Fitting an antibody to a charged patch on a NIPSNAP family protein

A protein surface rich in charged side chains is comfortable in water, and a binder has to compensate for the water it displaces. The site on this target, a NIPSNAP family protein from a Rhodospirillaceae bacterium, posed that problem with a mostly helical mix of acids, bases and alanines. The binder was an antibody Fv, the paired variable domains of a heavy and a light chain.

Target sequence: MIIDHRTYDFHPGKMKAWIDVYEKYALPLQKKYLGNFIGFFTTEVGPINQVTFMWGFQDAGDRERRRAEMEADPGWAEFARRSSELGALKQQTDKLIRPVSFSPIQ

Starting design: VH: QVQLQQSGPRLVRPSQTLSLTCAISGDSASLKGYIWSWIRQSPSRGLEWLGRTFLSKRWSNDYAVSVKSRITVNPDTSRNQFTLQLNSVTPEDTALYYCARRIVGEFGLDIWGQGTLVTVSS VL: QSALTQPASVSGSPGQSITISCTGTSSDIGKYDAVSWYQQHPDKAPKVLLYEVTKRPSGVSSRFSGSKSGNTASLTISGLQAEDQADYHCSSNVNTPEVVFGGGTKLTVL

Backbone model:
Amino acid sequence: MIIDHRTYDFHPGKMKAWIDVYEKYALPLQKKYLGNFIGFFTTEVGPINQVTFMWGFQDAGDRERRRAEMEADPGWAEFARRSSELGALKQQTDKLIRPVSFSPIQ
Amino acid sequence: QVQLQQSGPRLVRPSQTLSLTCAISGDSASLKGYIWSWIRQSPSRGLEWLGRTFLSKRWSNDYAVSVKSRITVNPDTSRNQFTLQLNSVTPEDTALYYCARRIVGEFGLDIWGQGTLVTVSS
Amino acid sequence: QSALTQPASVSGSPGQSITISCTGTSSDIGKYDAVSWYQQHPDKAPKVLLYEVTKRPSGVSSRFSGSKSGNTASLTISGLQAEDQADYHCSSNVNTPEVVFGGGTKLTVL
Repeated sequence: MIIDHRTYDFHPGKMKAWIDVYEKYALPLQKKYLGNFIGFFTTEVGPINQVTFMWGFQDAGDRERRRAEMEADPGWAEFARRSSELGALKQQTDKLIRPVSFSPIQ
Repeated sequence: QVQLQQSGPRLVRPSQTLSLTCAISGDSASLKGYIWSWIRQSPSRGLEWLGRTFLSKRWSNDYAVSVKSRITVNPDTSRNQFTLQLNSVTPEDTALYYCARRIVGEFGLDIWGQGTLVTVSS
Repeated sequence: QSALTQPASVSGSPGQSITISCTGTSSDIGKYDAVSWYQQHPDKAPKVLLYEVTKRPSGVSSRFSGSKSGNTASLTISGLQAEDQADYHCSSNVNTPEVVFGGGTKLTVL
């Protein structure tokens, strides 16, 4: 398994509106096409205008194929439009990571 | 109402290329917004998915591992059709071949072509 | 080789309800709602009856219903009729890019 590990930073005051748009418009599609939801977190201490979330895949090719089909869904274009209109995102960081043998997530 | 009309030769000799065409017709027929697939059916193997083409950021093609080295599926937006080419055929490729459509966002093949029985024989 | 397991045959009398099972794994049935069911009469192309486990296209009788429990999806036909005599195939679309089919079930209406 590989994990798509995403960290998004927001302009102050805009994070909750973005999470609402994500939950309504993106999450249903991600559950439908990606399927292996690991978690979605806000930061309590530190960069408090930040979320971290993760989706698991078999390998990088599996990620590419699943995302290609999701991105072809008209609902994804709707999410992208609504997300863009908010102007909430300050920075996006993405990493592909792998569990080591003693990780409880495998 | 959208219809899928298949065409192509029904007899192919071993080692040749099997070529089939699926033409889309009807009200508002378009290749975009759908996933276009080839499936075959034989008594020994049942229904077997072969490959697909669809438009994401660009046209994507995906093929079954069993035929990946020999298969090509191509969209033709100008003729509103898509094609199957299967190279180096053997008698094991004898089957009833279908094209089928799926709406992006719905997991079901909602429209099927009429089927083309292709015999691979010398 | 990914394959979905269906019974080879089932039978029922007119008016009865019957259920056809489709068993796979968590990766093709259990985790995702991507199971479809197709009816195929002799010498005809398959016709979709259900998709996404429970969804029924326009024009398909409400006598056809679907469910899923664990790694097993089920097609139920209520009020069995003579024209229901056909082959029934399940599929899963979630082993992307492949569509995985079951071996098919012949339904005989006695």

All structures and outcomes here were computed predictions, and none was checked by experiment. Residues are numbered sequentially along each chain, not by an antibody scheme. Each round was built on and compared with the working design, the best variant up to that point.

Round 1 made the heavy-chain substitution Val104→Leu in the CDR-H3 loop, where valine rested against target Ala72 and Asp73. With leucine, the antibody was predicted to bind less tightly. The new side chain kept only the Ala72 contact, and heavy-chain Ser56 lost its hydrogen bond to the backbone of target Ala68. Leucine branches farther from the backbone than valine, which may have suited this spot poorly.

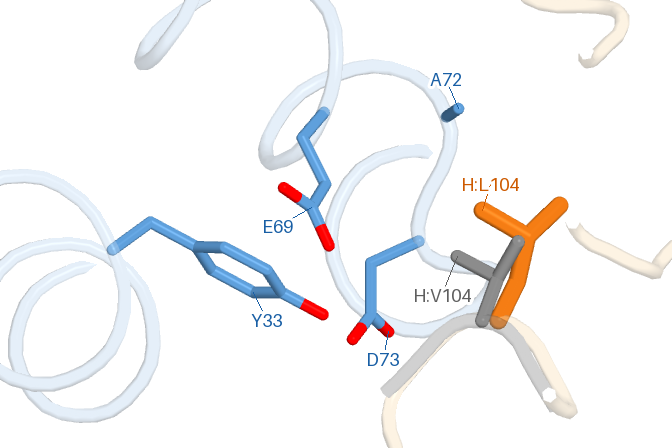
Heavy-chain Val104→Leu, with the old side chain in gray, the new one in orange, and target Tyr33, Glu69, Ala72 and Asp73 in blue. In every panel, a dashed line is a polar contact in that particular model; the discussion ignores those that don't recur across predictions.

Round 2 combined heavy-chain Ser60→Val/Val104→Ile. The serine, in CDR-H2, had no lasting contact with the target, while Val104 lay against target Ala72 and Asp73. The result was a gain in predicted binding, and this became the working design. Ile104 kept both contacts, and Val60 grazed target Ala68. Isoleucine adds a carbon while preserving valine's branching, plausibly a better fit, but either substitution could have been responsible.

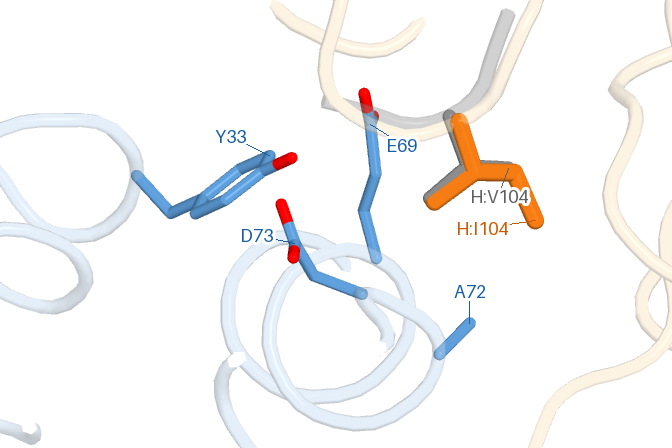
Heavy-chain Val104→Ile beside target Tyr33, Glu69, Ala72 and Asp73.

Round 3 tried heavy-chain Phe107→Leu in CDR-H3, replacing a ring that leaned on target Lys32 and Tyr33. The computed verdict was an impaired binder. Leucine found no stable contact, although light-chain Thr96 gained a hydrogen bond to target Glu69. A smaller hydrophobic group apparently could not replace the ring's reach and flat face.

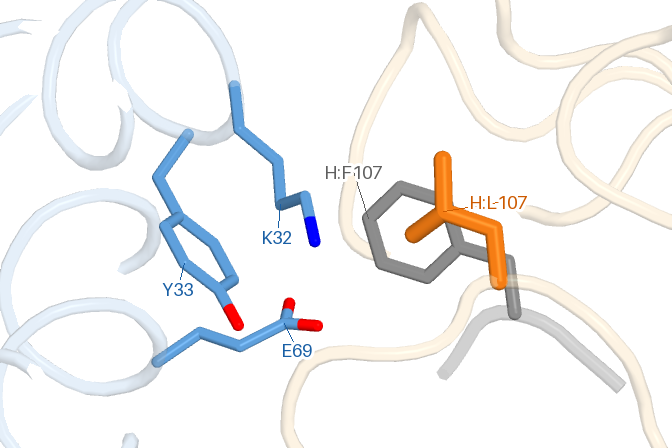
Heavy-chain Phe107→Leu with target Lys32, Tyr33 and Glu69.

Round 4 introduced heavy-chain Phe54→Asp in CDR-H2, where the ring covered target Ala68, Glu69 and Ala72. With aspartate, the antibody was expected to bind far less tightly. No reliable binding arrangement emerged, so new contacts could not be read. The substitution probably both removed nonpolar packing and brought a negative charge too near target Glu69.

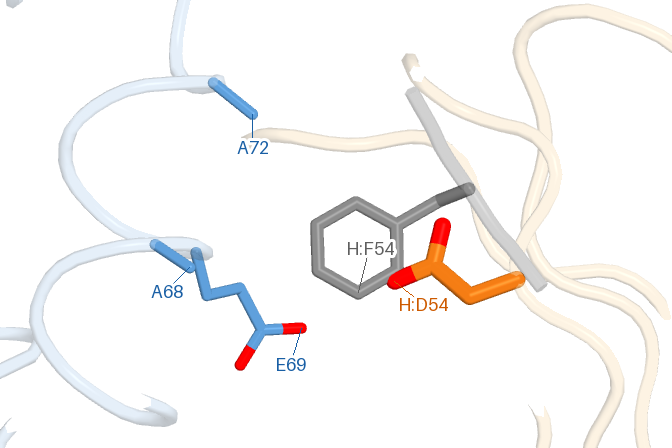
Heavy-chain Phe54→Asp with target Ala68, Glu69 and Ala72.

Round 5 examined heavy-chain Lys57→Pro, at a CDR-H2 lysine that formed a salt bridge with target Glu71. Predicted binding showed a large loss relative to the working design. Proline made no persistent contact, and neighbouring heavy-chain Ser56 stopped packing against target Ala68. Besides removing the charge pair, proline's constrained backbone may have distorted the loop.

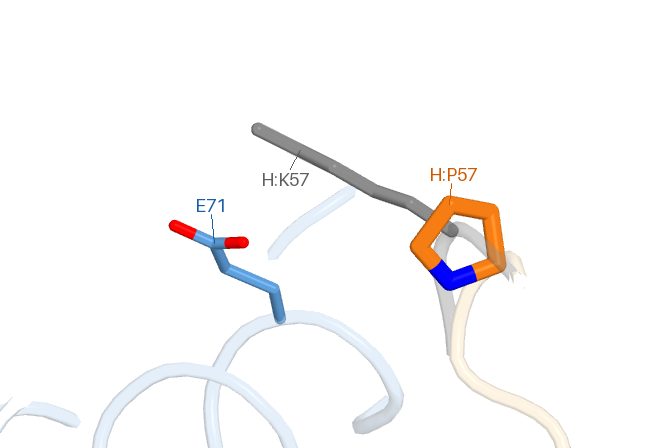
Heavy-chain Lys57→Pro with target Glu71.

Round 6 replaced the same partner of target Glu71 through heavy-chain Lys57→Tyr. The verdict was a weaker predicted binder. Tyrosine lay against the glutamate, but the salt bridge was gone, and heavy-chain Ser56 again lost its packing with target Ala68. Retaining some contact may explain why tyrosine cost less than proline, though both results suggested that the positive charge mattered.

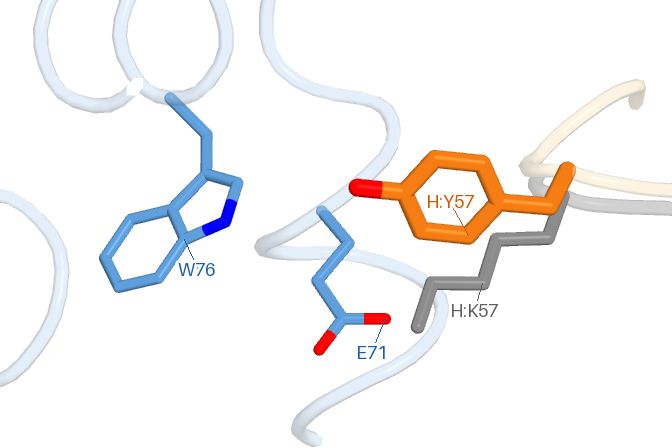
Heavy-chain Lys57→Tyr with target Glu71 and Trp76.

Round 7 made heavy-chain Ile35→Val in CDR-H1, where isoleucine pressed against target Glu69. With valine, the antibody was predicted to bind more tightly, and the substitution joined the working design. Valine only brushed the glutamate, so the contacts did not readily explain the gain. Perhaps the shorter side chain left target Glu69 more room for its salt bridges with heavy-chain Arg52 and Arg102.

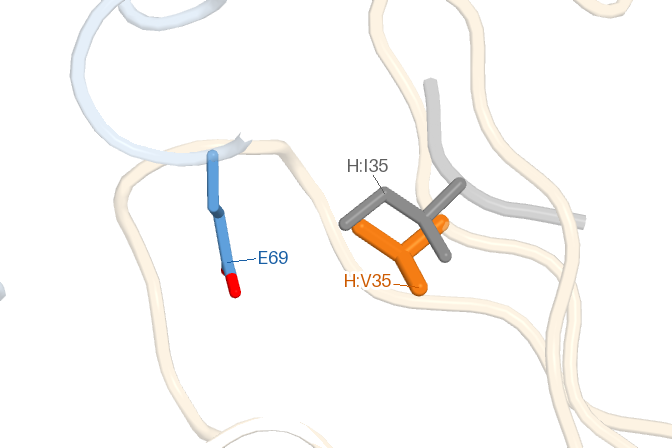
Heavy-chain Ile35→Val beside target Glu69.

Round 8 paired heavy-chain Ser56→Trp/Ile104→Asp. Serine had touched target Ala68 and hydrogen-bonded to its backbone, while isoleucine had covered target Ala72 and Asp73. The outcome was a large loss in computed binding. The complex could not be modelled with confidence. Tryptophan may have been too bulky, and aspartate may have been repelled by target Asp73, but their effects could not be separated.

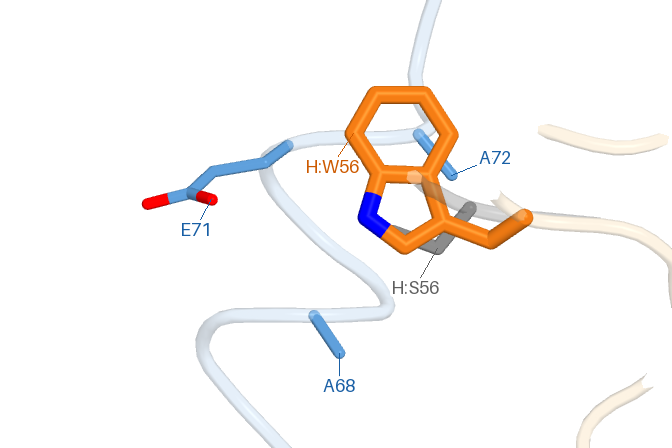
Heavy-chain Ser56→Trp with target Ala68, Glu71 and Ala72.

Round 9 tested heavy-chain Ser56→Leu alone, replacing the small residue that hydrogen-bonded to target Ala68. The prediction was a severely impaired binder. Leucine touched target Ala68, Glu71 and Ala72, but the hydrogen bond disappeared, as did the salt bridge from heavy-chain Lys57 to target Glu71. Its bulk seemed to buy broader contact at the expense of more valuable polar interactions.

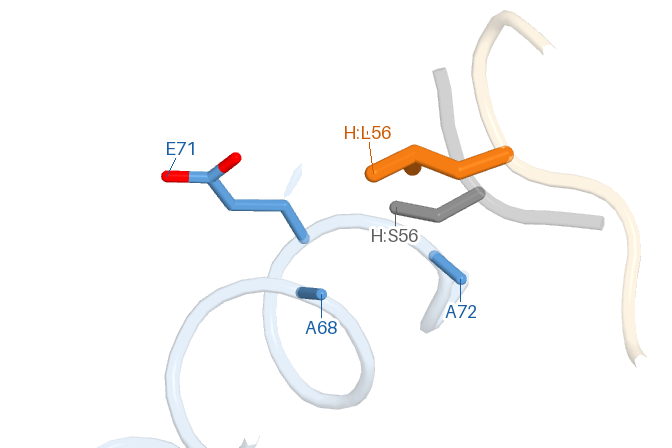
Heavy-chain Ser56→Leu with target Ala68, Glu71 and Ala72.

Round 10 moved to CDR-L3 with light-chain Pro97→Tyr, where proline sat against target Arg65. With tyrosine, the antibody was expected to bind more tightly, and the substitution was carried forward. Tyrosine hydrogen-bonded to target Asp62 and Arg65 and packed along Arg65 and Arg66. Elsewhere, heavy-chain Val60 settled onto target Ala68 and heavy-chain Gly105 gained a backbone hydrogen bond to target Glu69, while heavy-chain Phe54 left target Ala72. A broad ring tipped with a hydroxyl likely suited these long, charged side chains.

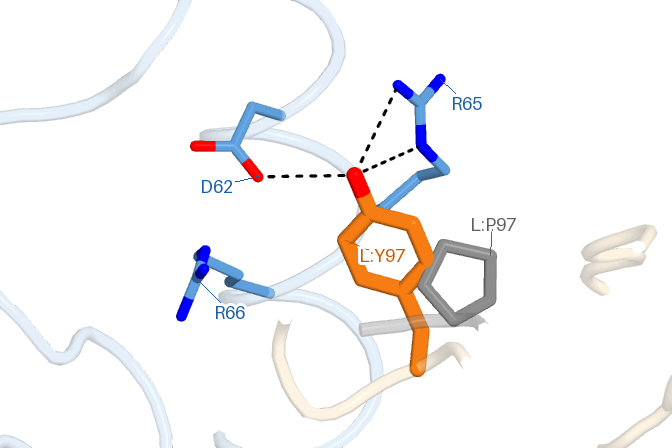
Light-chain Pro97→Tyr with target Asp62, Arg65 and Arg66.

Round 11 tried light-chain Tyr97→Ala, at the ring that now engaged target Asp62, Arg65 and Arg66. Modelled binding fell below that of the working design. Alanine made no regular contact, and the hydrogen bond from heavy-chain Gly105 to target Glu69 vanished. This suggested that tyrosine's benefit came from its own side chain, beyond simply removing proline.

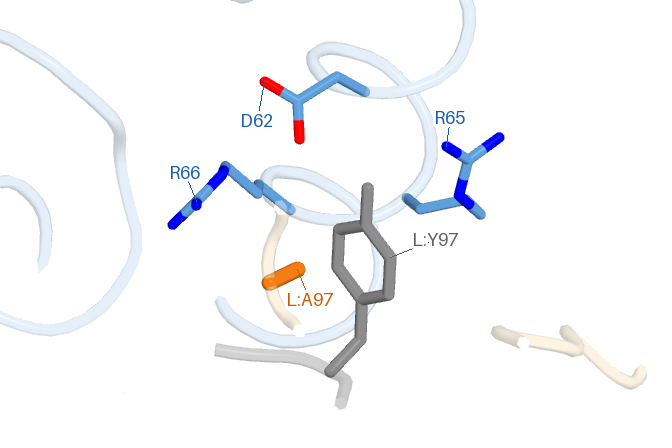
Light-chain Tyr97→Ala with target Asp62, Arg65 and Arg66.

Round 12 introduced heavy-chain Val35→Lys, where valine only just reached target Glu69. The computed verdict was a much poorer binder. There was no trustworthy structure to inspect. Lysine near a glutamate can look attractive, but this one already paired with two heavy-chain arginines, and another long, positive side chain probably brought crowding and repulsion.

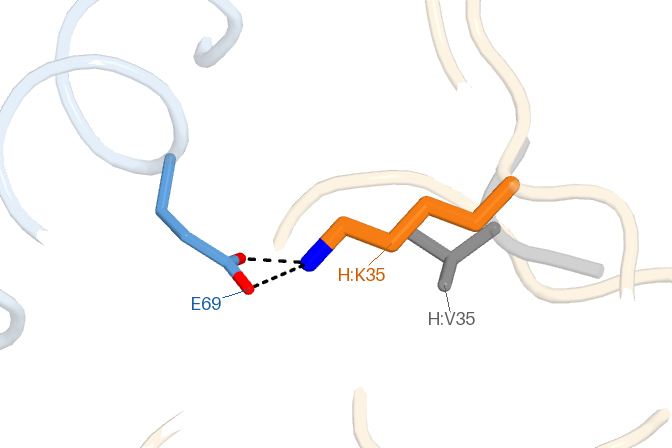
Heavy-chain Val35→Lys beside target Glu69.

Round 13 combined heavy-chain Ile104→Leu/Gly105→Ala. Isoleucine had rested on target Ala72 and Asp73, and the glycine backbone had hydrogen-bonded to target Lys32, Tyr33 and Glu69. With both substitutions, the antibody was predicted to bind far less tightly. Its placement on the target became uncertain. Leucine had already fared poorly here, and alanine's methyl group may have obstructed the backbone's close approach, though that substitution was not tested alone.

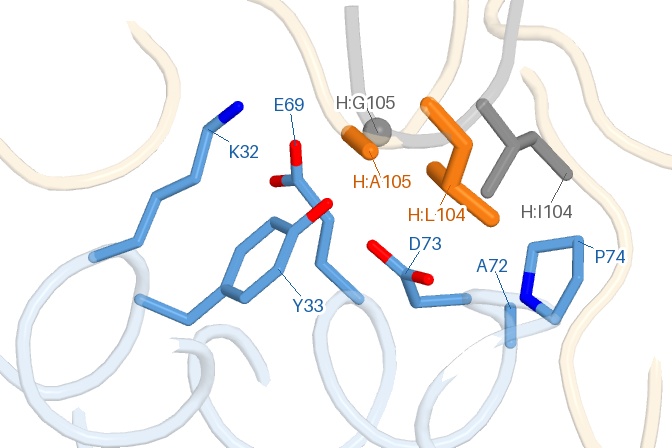
Heavy-chain Ile104→Leu/Gly105→Ala with target Lys32, Tyr33, Glu69, Ala72, Asp73 and Pro74.

Round 14 examined heavy-chain Phe107→Asn, at the ring lying against target Lys32 and Tyr33. The result was a steep drop in predicted binding. Asparagine held no contact, heavy-chain Val60 left target Ala68, heavy-chain Gly105 lost its bond to target Glu69, and light-chain Lys31 left target Gly35. Heavy-chain Phe54 did regain target Ala72. Such scattered changes suggested that the ring at position 107 helped seat several loops.

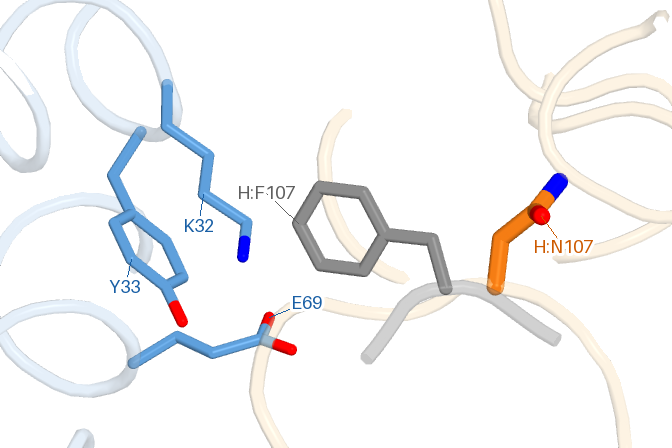
Heavy-chain Phe107→Asn with target Lys32, Tyr33 and Glu69.

Round 15 made light-chain Tyr97→Asp, replacing the side chain that spanned target Asp62, Arg65 and Arg66. The modelled verdict was an impaired binder. Aspartate formed a salt bridge with target Arg65 but kept none of the other contacts. A charge pair, which must compete with water, was apparently worth less than tyrosine's combined packing and hydrogen bonding.

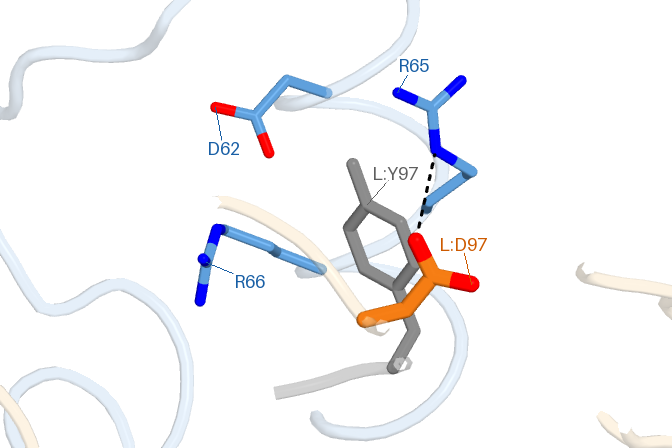
Light-chain Tyr97→Asp with target Asp62, Arg65 and Arg66.

Round 16 tried heavy-chain Phe107→Gln, again at the contact with target Lys32 and Tyr33. With glutamine, the antibody was expected to bind much less tightly. The side chain merely skimmed target Glu69, and the surrounding contacts changed just as they had with asparagine. A longer amide seemed no better a stand-in for an aromatic surface.

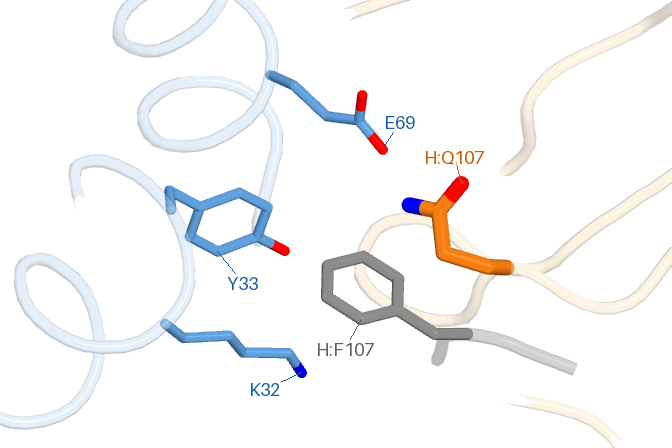
Heavy-chain Phe107→Gln with target Lys32, Tyr33 and Glu69.

Round 17 tested heavy-chain Phe107→Pro, exchanging the same partner of target Lys32 and Tyr33. Computed binding fell far below that of the working design. Proline made no sustained contact, and the antibody shifted on the target. Heavy-chain Phe54 and Ile104 picked up target Ala72 and Tyr33, respectively, but heavy-chain Val60 and Asp62 came away from target Ala68 and Arg65, and heavy-chain Gly105 lost its bond to target Lys32. Proline probably reshaped the loop in addition to removing the aromatic contact.

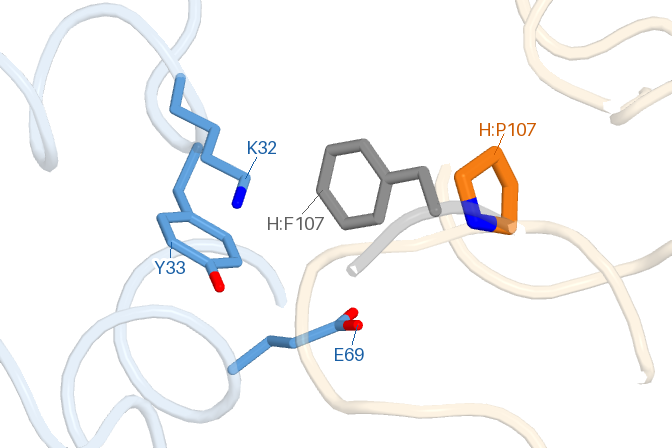
Heavy-chain Phe107→Pro with target Lys32, Tyr33 and Glu69.

Round 18 restored two starting residues through heavy-chain Ile104→Val/light-chain Tyr97→Pro. Isoleucine had contacted target Ala72 and Asp73, and tyrosine target Asp62, Arg65 and Arg66. The verdict was a weaker predicted binder. Valine kept both contacts, whereas proline touched only target Arg65. The heavy-chain contacts that had changed in round 10 also reverted. Losing tyrosine was a likely contributor, while valine's share remained unresolved.

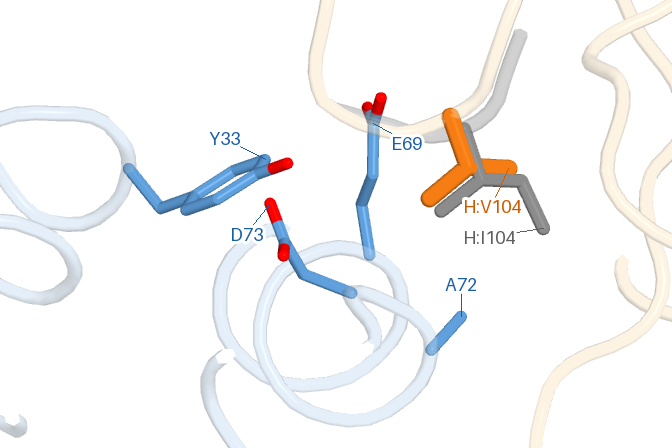
Heavy-chain Ile104→Val with target Tyr33, Glu69, Ala72 and Asp73.

The best design overall was the one from round 10, carrying heavy-chain Ile35→Val/Ser60→Val/Val104→Ile and light-chain Pro97→Tyr. Its predicted binding was far better than that of the start, and its interface was modelled with moderate confidence.

Final design: VH: QVQLQQSGPRLVRPSQTLSLTCAISGDSASLKGYVWSWIRQSPSRGLEWLGRTFLSKRWVNDYAVSVKSRITVNPDTSRNQFTLQLNSVTPEDTALYYCARRIIGEFGLDIWGQGTLVTVSS VL: QSALTQPASVSGSPGQSITISCTGTSSDIGKYDAVSWYQQHPDKAPKVLLYEVTKRPSGVSSRFSGSKSGNTASLTISGLQAEDQADYHCSSNVNTYEVVFGGGTKLTVL

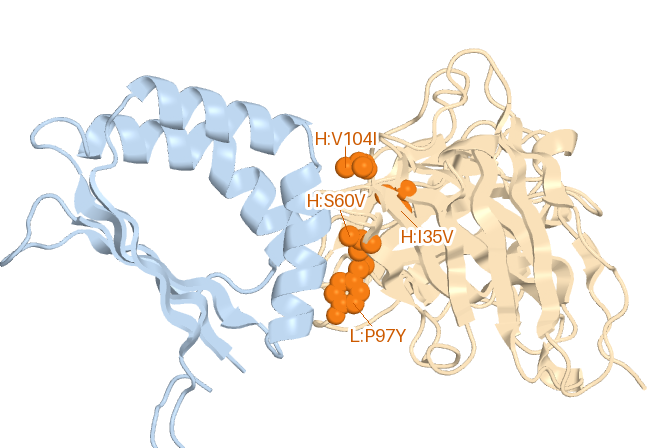
The whole final complex, with the target in pale blue, the binder in pale orange and the side chains that differ from the start as orange spheres.

For this target, the predictions favored positive partners for the acidic part of the helix, with heavy-chain Arg52 and Arg102 at target Glu69 and heavy-chain Lys57 at target Glu71. Light-chain Glu52 supplied the opposite pairing with target Lys32, although of these binder residues only Lys57 was varied. They also favored aromatic rings in three places: heavy-chain Phe54 over target Ala68 and Glu69, heavy-chain Phe107 against target Lys32 and Tyr33, and light-chain Tyr97, with its hydrogen-bonding tip, among target Asp62, Arg65 and Arg66.

Between those anchors, the preferred heavy-chain residues were compact: valine at 35, a hydrogen-bonding serine at 56 and, judging only from paired substitutions, valine at 60, isoleucine at 104 and glycine at 105. The predictions argued against giving up any of the three rings and, on the heavy chain, against bulk at 56, leucine at 104, proline at 57 or 107, and new charges at 35 or 54 beside a target glutamate that already had its partners.